User: Which surface does this minibinder cover on its target, an FHA domain-containing protein from Spirosomataceae?

Target: MANFKNALIPCQKCGRSIAVKSRDYENGAIQCTHLGCGQINQLTLPYYDERILEGLPEFGRLVYQADPTRVFPLRLGANVVGHSSTCDVSVERLVHGDKCYISRRHCTIEVIFDKWKGRFRYQLRDGASDINSHHYKSSLNGTLLNGYLLQNGEKIDIGDQGLVGLGGKDFFRLETFRIPPRMLESYLMLKPLEPDETQ

Starting binder: MSRRKRKRSPAEEREAKRLMRKYERAVKAAIKEAKKKGDKEKLRRLKESKEVYEEEKDNFSAAEMAALLYLLNLVINQ

Computed backbone of the complex, before any changes:
Amino acid sequence: MANFKNALIPCQKCGRSIAVKSRDYENGAIQCTHLGCGQINQLTLPYYDERILEGLPEFGRLVYQADPTRVFPLRLGANVVGHSSTCDVSVERLVHGDKCYISRRHCTIEVIFDKWKGRFRYQLRDGASDINSHHYKSSLNGTLLNGYLLQNGEKIDIGDQGLVGLGGKDFFRLETFRIPPRMLESYLMLKPLEPDETQ
Amino acid sequence: MSRRKRKRSPAEEREAKRLMRKYERAVKAAIKEAKKKGDKEKLRRLKESKEVYEEEKDNFSAAEMAALLYLLNLVINQ
Repeated sequence: MANFKNALIPCQKCGRSIAVKSRDYENGAIQCTHLGCGQINQLTLPYYDERILEGLPEFGRLVYQADPTRVFPLRLGANVVGHSSTCDVSVERLVHGDKCYISRRHCTIEVIFDKWKGRFRYQLRDGASDINSHHYKSSLNGTLLNGYLLQNGEKIDIGDQGLVGLGGKDFFRLETFRIPPRMLESYLMLKPLEPDETQ
Repeated sequence: MSRRKRKRSPAEEREAKRLMRKYERAVKAAIKEAKKKGDKEKLRRLKESKEVYEEEKDNFSAAEMAALLYLLNLVINQ
């Protein structure tokens, strides 16, 4: 979806400039506040086909800090991370002193397209749904983000280069998918708009 | 949001540069075709995208360049 900055649009009735914010686009309309006007101006977001996003080759990756040649691509949507082969991102059974501190299904990173900003968000939560019961289960040894221990049920956005700790011994750096929103916006709107045929 | 440079391995650097050359040739050809057909909106979009590309090209990973080529091909085949 398009990345909207605060913008000025002409009122459909009086022609005066109205300042619109992304929240106004979420509401779908904005009322002109110029004296004597009051026109409700309809706001439309550009159409995009989410299947275009699914055709992208990668949605970011995790990079193992101790051995940066170990990289783990992320997919759009939920990514369960852990050492089990059932995970979306299997980071292997990494051992320290004959002990693995990573849970079988340790944490979940959700990759979300933020249509209002035209960029991907990465949301971290400790634990994951059990594959059979779908009951949510926390990790045994906890999940860290930049040294902060996530609380039960807490979801936190990860920024580019965010450091995700699994069990206090293994750390993975997030590399986000960073195509500029302005450029992505241009490609996601495939059809040219004509004044009387575009909408 | 500030874009910072990422280190690339030599292999990733070679692949990114290969994809950059492909992107540059494709967008140049697409702009020429859009001018020839008089497609003003497609021409505007291609020029804007090319401008942003030139500003950021040294900061794209090979995966990001592959994504740009995918997206550009969608526009070209429209």

Model: It covers two main stretches of the target, Ile52 to Glu58 and Glu175 to Leu190, where nonpolar side chains lie among charged ones. The structures and binding outcomes discussed here are all computed, not measured. Each mutant is compared with the parent sequence, the best design so far.

User: What does E12R+E55L do?

Model: Glu12, in the binder's first helix, forms a salt bridge with target Arg61, while Glu55, in its second, grazes target Arg182. Predicted binding is much weaker, and no reliable pose emerges. Arginine facing arginine probably turns attraction into repulsion, though either change could contribute.

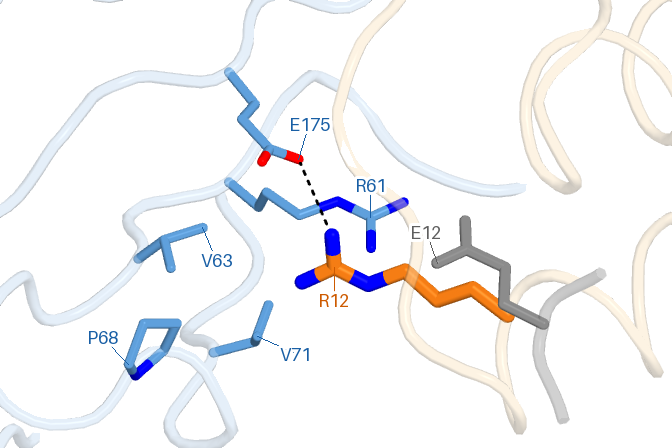
E12R near target Arg61 and Glu175, with the old side chain gray, the new one orange and target residues blue. Throughout, dashed lines are the polar contacts of just the one model drawn; the text counts only contacts that most of the models share.

User: And E41A+A63E?

Model: Binder Glu41, in the second helix, has no steady contact; Ala63, in the third, rests against target Glu58. Computed binding goes down. The placement is uncertain, but a new carboxylate beside Glu58 would plausibly be repelled.

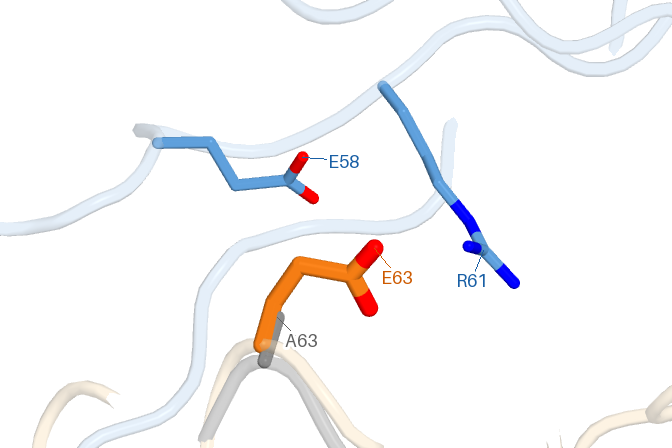
A63E beside target Glu58 and Arg61.

User: What about E64Y+L74F?

Model: Both lie in the binder's third helix. Glu64 touches target Phe177 and holds Arg178 through a salt bridge and a backbone hydrogen bond; Leu74 brushes target Ile52. The pair is expected to reduce affinity. No dependable pose results, perhaps because tyrosine cannot replace the charge pairing.

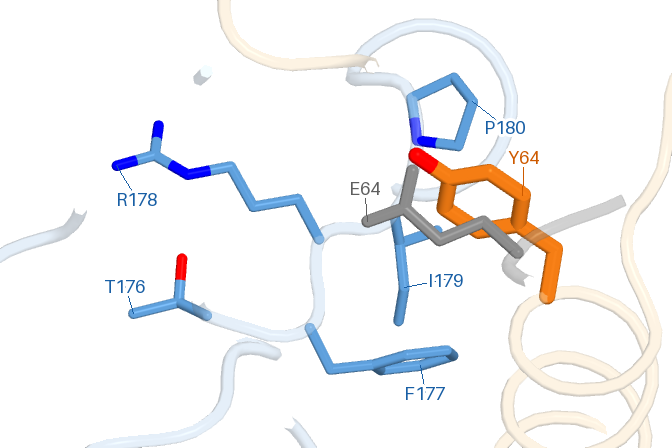
E64Y with target Phe177 and Arg178.

User: How does E41G+L71V fare?

Model: Binder Glu41 lacks a steady partner, whereas Leu71, in the third helix, nestles against target Leu56 and Tyr187. Computed binding drops sharply, leaving the contacts unresolved. Valine may fall short of that nonpolar patch, and glycine may loosen the second helix.

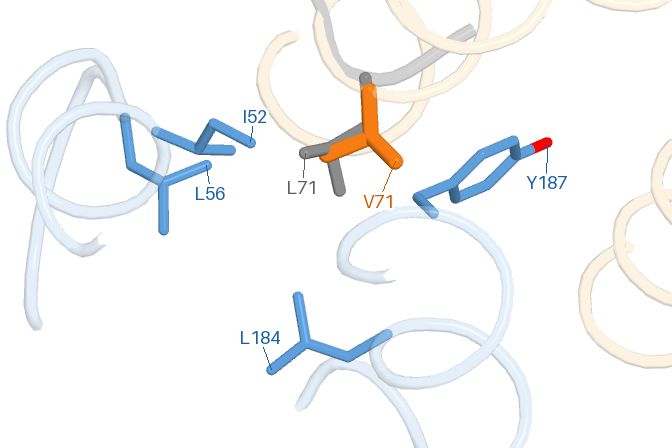
L71V laid onto the parent's pose, near target Leu56 and Tyr187.

User: And E48K+Q78F?

Model: Glu48, in the binder's second helix, pairs with target Arg182, and its terminal Gln78 touches target Leu190. This mutant is predicted to destabilize the complex greatly. Its arrangement is unclear, but lysine would likely repel Arg182.

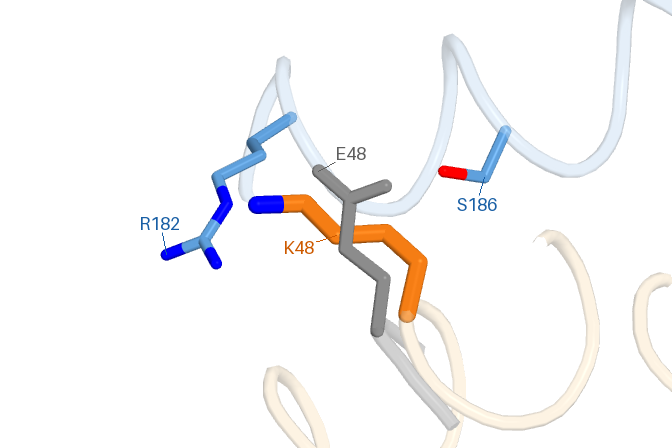
E48K laid onto the parent's pose, near target Arg182 and Ser186.

User: What happens with E51Q+E64W?

Model: Binder Glu51, in the second helix, bridges to target Arg182, as binder Glu64 does to target Arg178. Predicted binding is weaker, with no trustworthy pose. Removing two acidic partners of target arginines is a plausible cause.

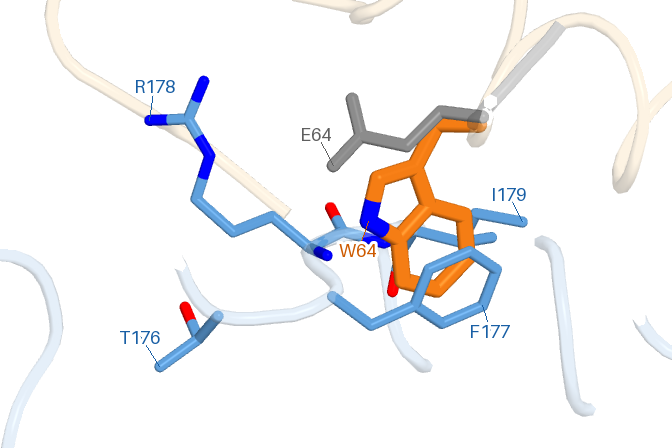
E64W laid onto the parent's pose, beside target Phe177 and Arg178.

User: And R45K+S49L?

Model: In the binder's second helix, Arg45 hydrogen-bonds to the backbone of target Met189, and Ser49 skims target Met183 and Tyr187. Computed binding is essentially unchanged, so the parent sequence stays. The lysine lies against target Ser186 and the leucine against Met183, while binder Arg4 and Tyr70 lose hydrogen bonds. The added packing may simply offset the losses.

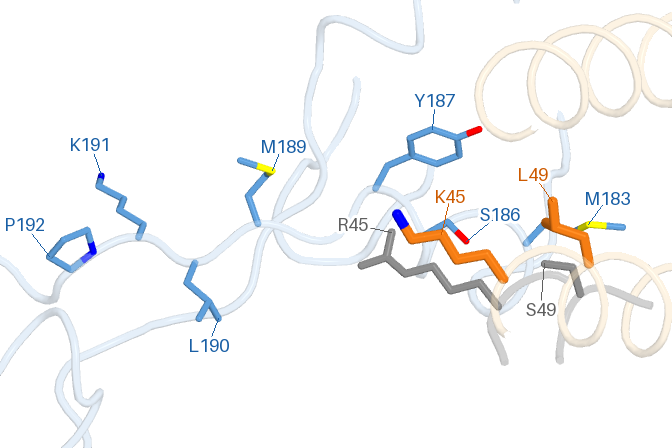
R45K+S49L with target Met183, Ser186 and Met189.

User: What does S49L+L68F do?

Model: Binder Ser49 lightly touches target Met183 and Tyr187, and Leu68, in the binder's third helix, leans on Met183. Predicted binding is much stronger, and this becomes the parent sequence. Binder Leu49 meets Met183, while Phe68 spans target Pro180 and Met183. Binder Lys7 and Phe60 also gain contacts with target Arg61 and Arg178, respectively. The aromatic ring probably covers the nonpolar patch more fully, although neither change appears alone.

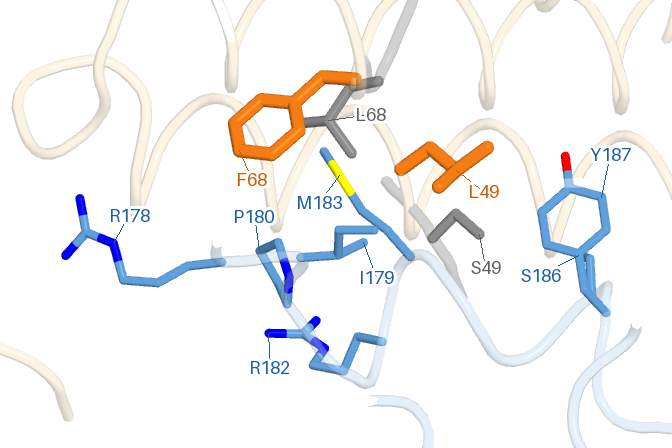
S49L+L68F around target Pro180 and Met183.

User: How about E12F+E48W?

Model: These binder glutamates form salt bridges with target Arg61 and Arg182, respectively, though Glu48 also sits near the like charge of target Glu185. Computed binding goes far down. No pose is convincing, which suggests that aromatic bulk cannot substitute for the charge pairs.

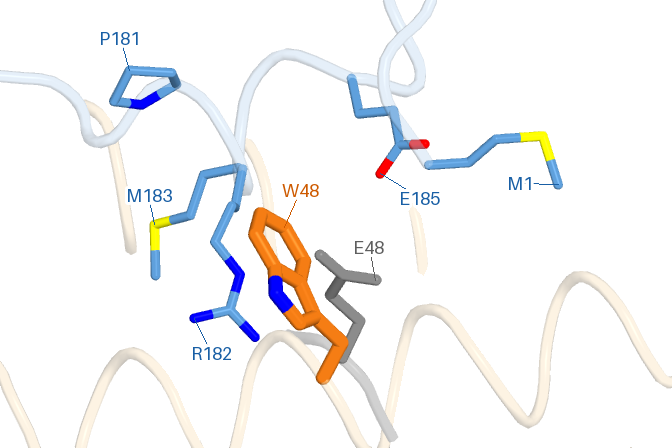
E48W laid onto the parent's pose, near target Arg182 and Glu185.

User: And F60E+E64D?

Model: Phe60, in a binder loop, lies against target Arg178 and Pro180, and binder Glu64 grips Arg178. The changes are expected to reduce affinity greatly. The geometry is unresolved, but glutamate likely sacrifices the ring's packing, and aspartate may be too short to reach both the side chain and backbone of Arg178.

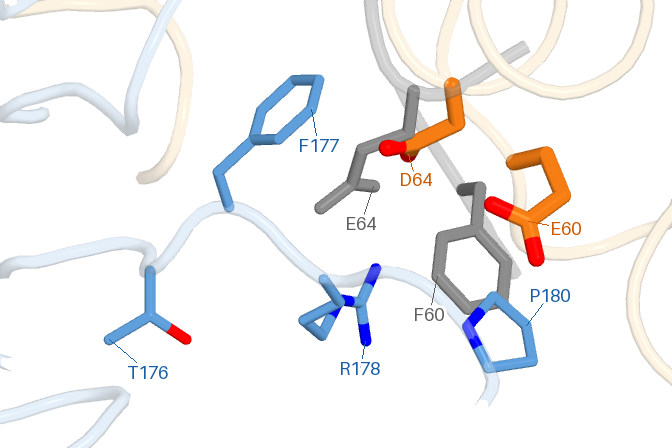
F60E+E64D laid onto the parent's pose, with target Arg178 and Pro180.

User: What about R44K+L74F?

Model: Arg44, in the binder's second helix, grazes target Glu185, and binder Leu74 now rests on target Tyr187. Predicted binding is far weaker. The lysine has no steady partner, the phenylalanine meets target Ile52 instead, and binder Tyr70 loses its hydrogen bond to the backbone of target Gly55. The larger ring may disturb how this helix sits.

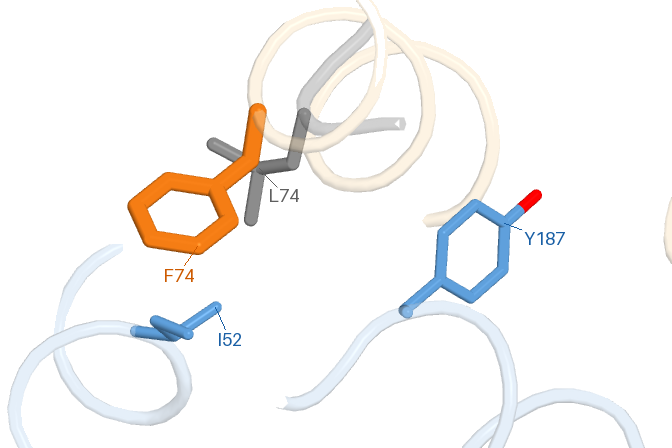
L74F with target Ile52 and Tyr187.

User: And E64W+Y70S?

Model: Binder Glu64 pairs with target Arg178. Tyr70, in the same binder helix, covers target Ile52, Gly55 and Leu56, hydrogen-bonding to the Ile52 and Gly55 backbone. The mutant is predicted to destabilize the complex severely, and has no clear placement. Serine probably cannot reach as tyrosine does, and tryptophan forfeits the salt bridge.

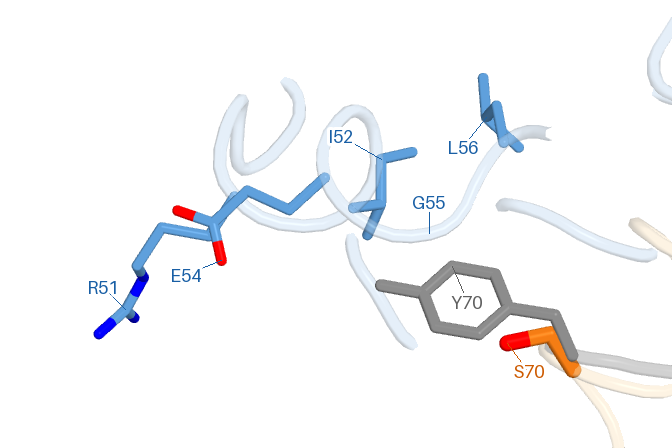
Y70S laid onto the parent's pose, near target Ile52, Gly55 and Leu56.

User: How does E12V+V75Q fare?

Model: Binder Glu12 bridges to target Arg61, while Val75, in the binder's third helix, just reaches target Ser186 and Tyr187. Computed binding falls steeply. The new contacts are unknown, but the lost salt bridge is again a reasonable suspect.

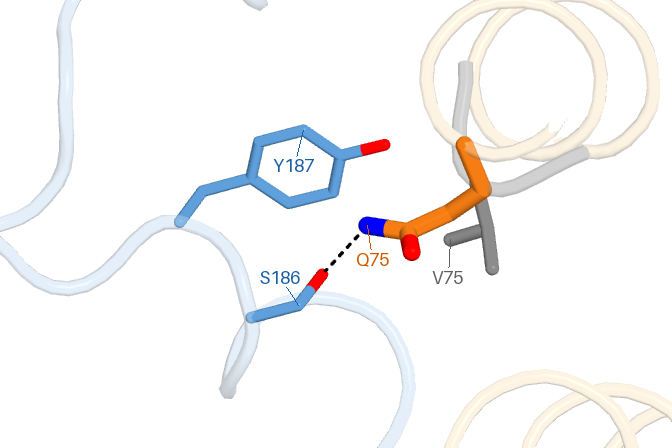
V75Q beside target Ser186 and Tyr187.

User: And A63E+V75F?

Model: Binder Ala63 sits against target Glu58, and binder Val75 skims target Ser186 and Tyr187. Predicted binding is much weaker, without a settled pose. Repulsion from Glu58 would fit both A63E mutants, and the phenylalanine may add crowding.

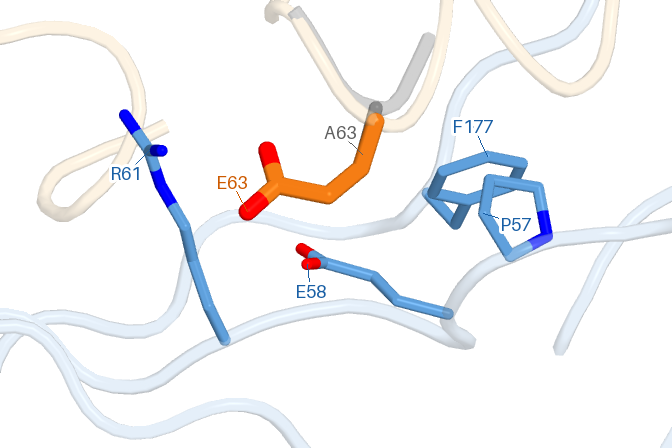
A63E laid onto the parent's pose, near target Pro57 and Glu58.

User: What does R3F+L49S do?

Model: Arg3, in the binder's opening loop, has no steady contact in this parent, and binder Leu49 touches target Met183. The pair is expected to enhance affinity greatly and is carried forward. Binder Phe3 lies across target Arg178, Ile179 and Pro180, and the restored Ser49 still meets Met183, although binder Phe60 and Leu71 lose some packing. The ring plausibly anchors a loose loop while removing a positive charge near Arg178, but the two changes are not separated.

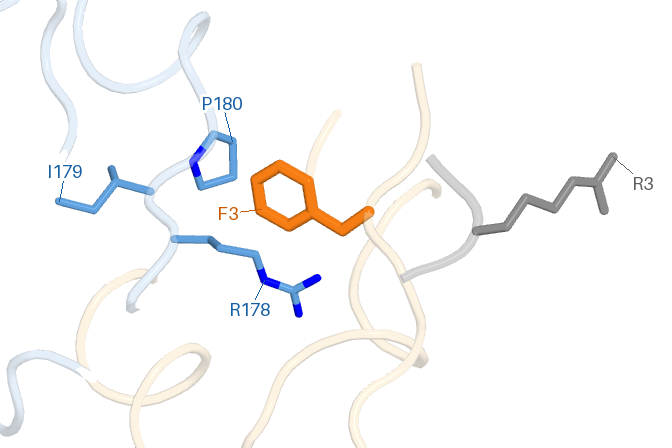
R3F with target Arg178, Ile179 and Pro180, the old binder laid onto the new pose.

User: Which design is best overall?

Model: That mutant, whose predicted binding is far stronger than the starting binder's. With Ser49 restored, its net changes are R3F+L68F: MSFRKRKRSPAEEREAKRLMRKYERAVKAAIKEAKKKGDKEKLRRLKESKEVYEEEKDNFSAAEMAAFLYLLNLVINQ

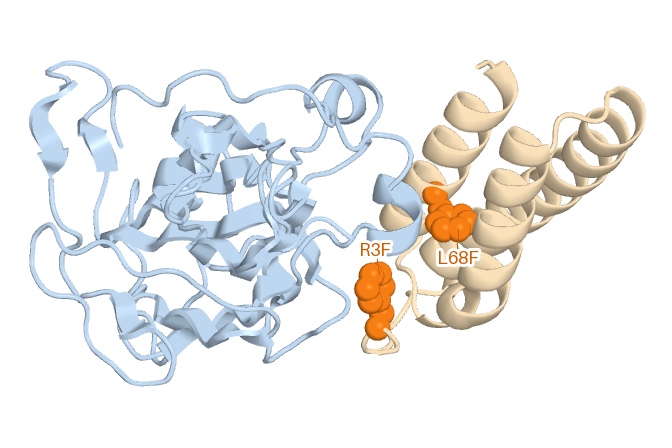
The final complex, target pale blue and binder pale orange, with the R3F+L68F side chains as orange spheres.

User: What does this target want from a binder?

Model: The predictions favor aromatic and nonpolar cover around target Pro180 and Met183, supplied by binder Phe3, Val52, Phe60 and Phe68. They also favor glutamates facing the target's arginines: binder Glu12 for Arg61, Glu64 for Arg178, and Glu48 and Glu51 for Arg182. Binder Arg6, never varied, pairs with target Asp160 and Glu175. In the binder's third helix, Tyr70 offers both packing and hydrogen bonds, and leucines suit positions 71 and 74, near target Tyr187. Binder position 49 appears to accept serine or leucine.

Because the changes come in pairs, these individual roles are inferences. Still, the predictions argue against trading the paired glutamates for aromatic or basic residues, placing an acid at binder position 60 or 63, shrinking binder Tyr70 or Leu71, and enlarging Leu74. Added rings fare best where they reach the patch around target Pro180 and leave the salt bridges intact.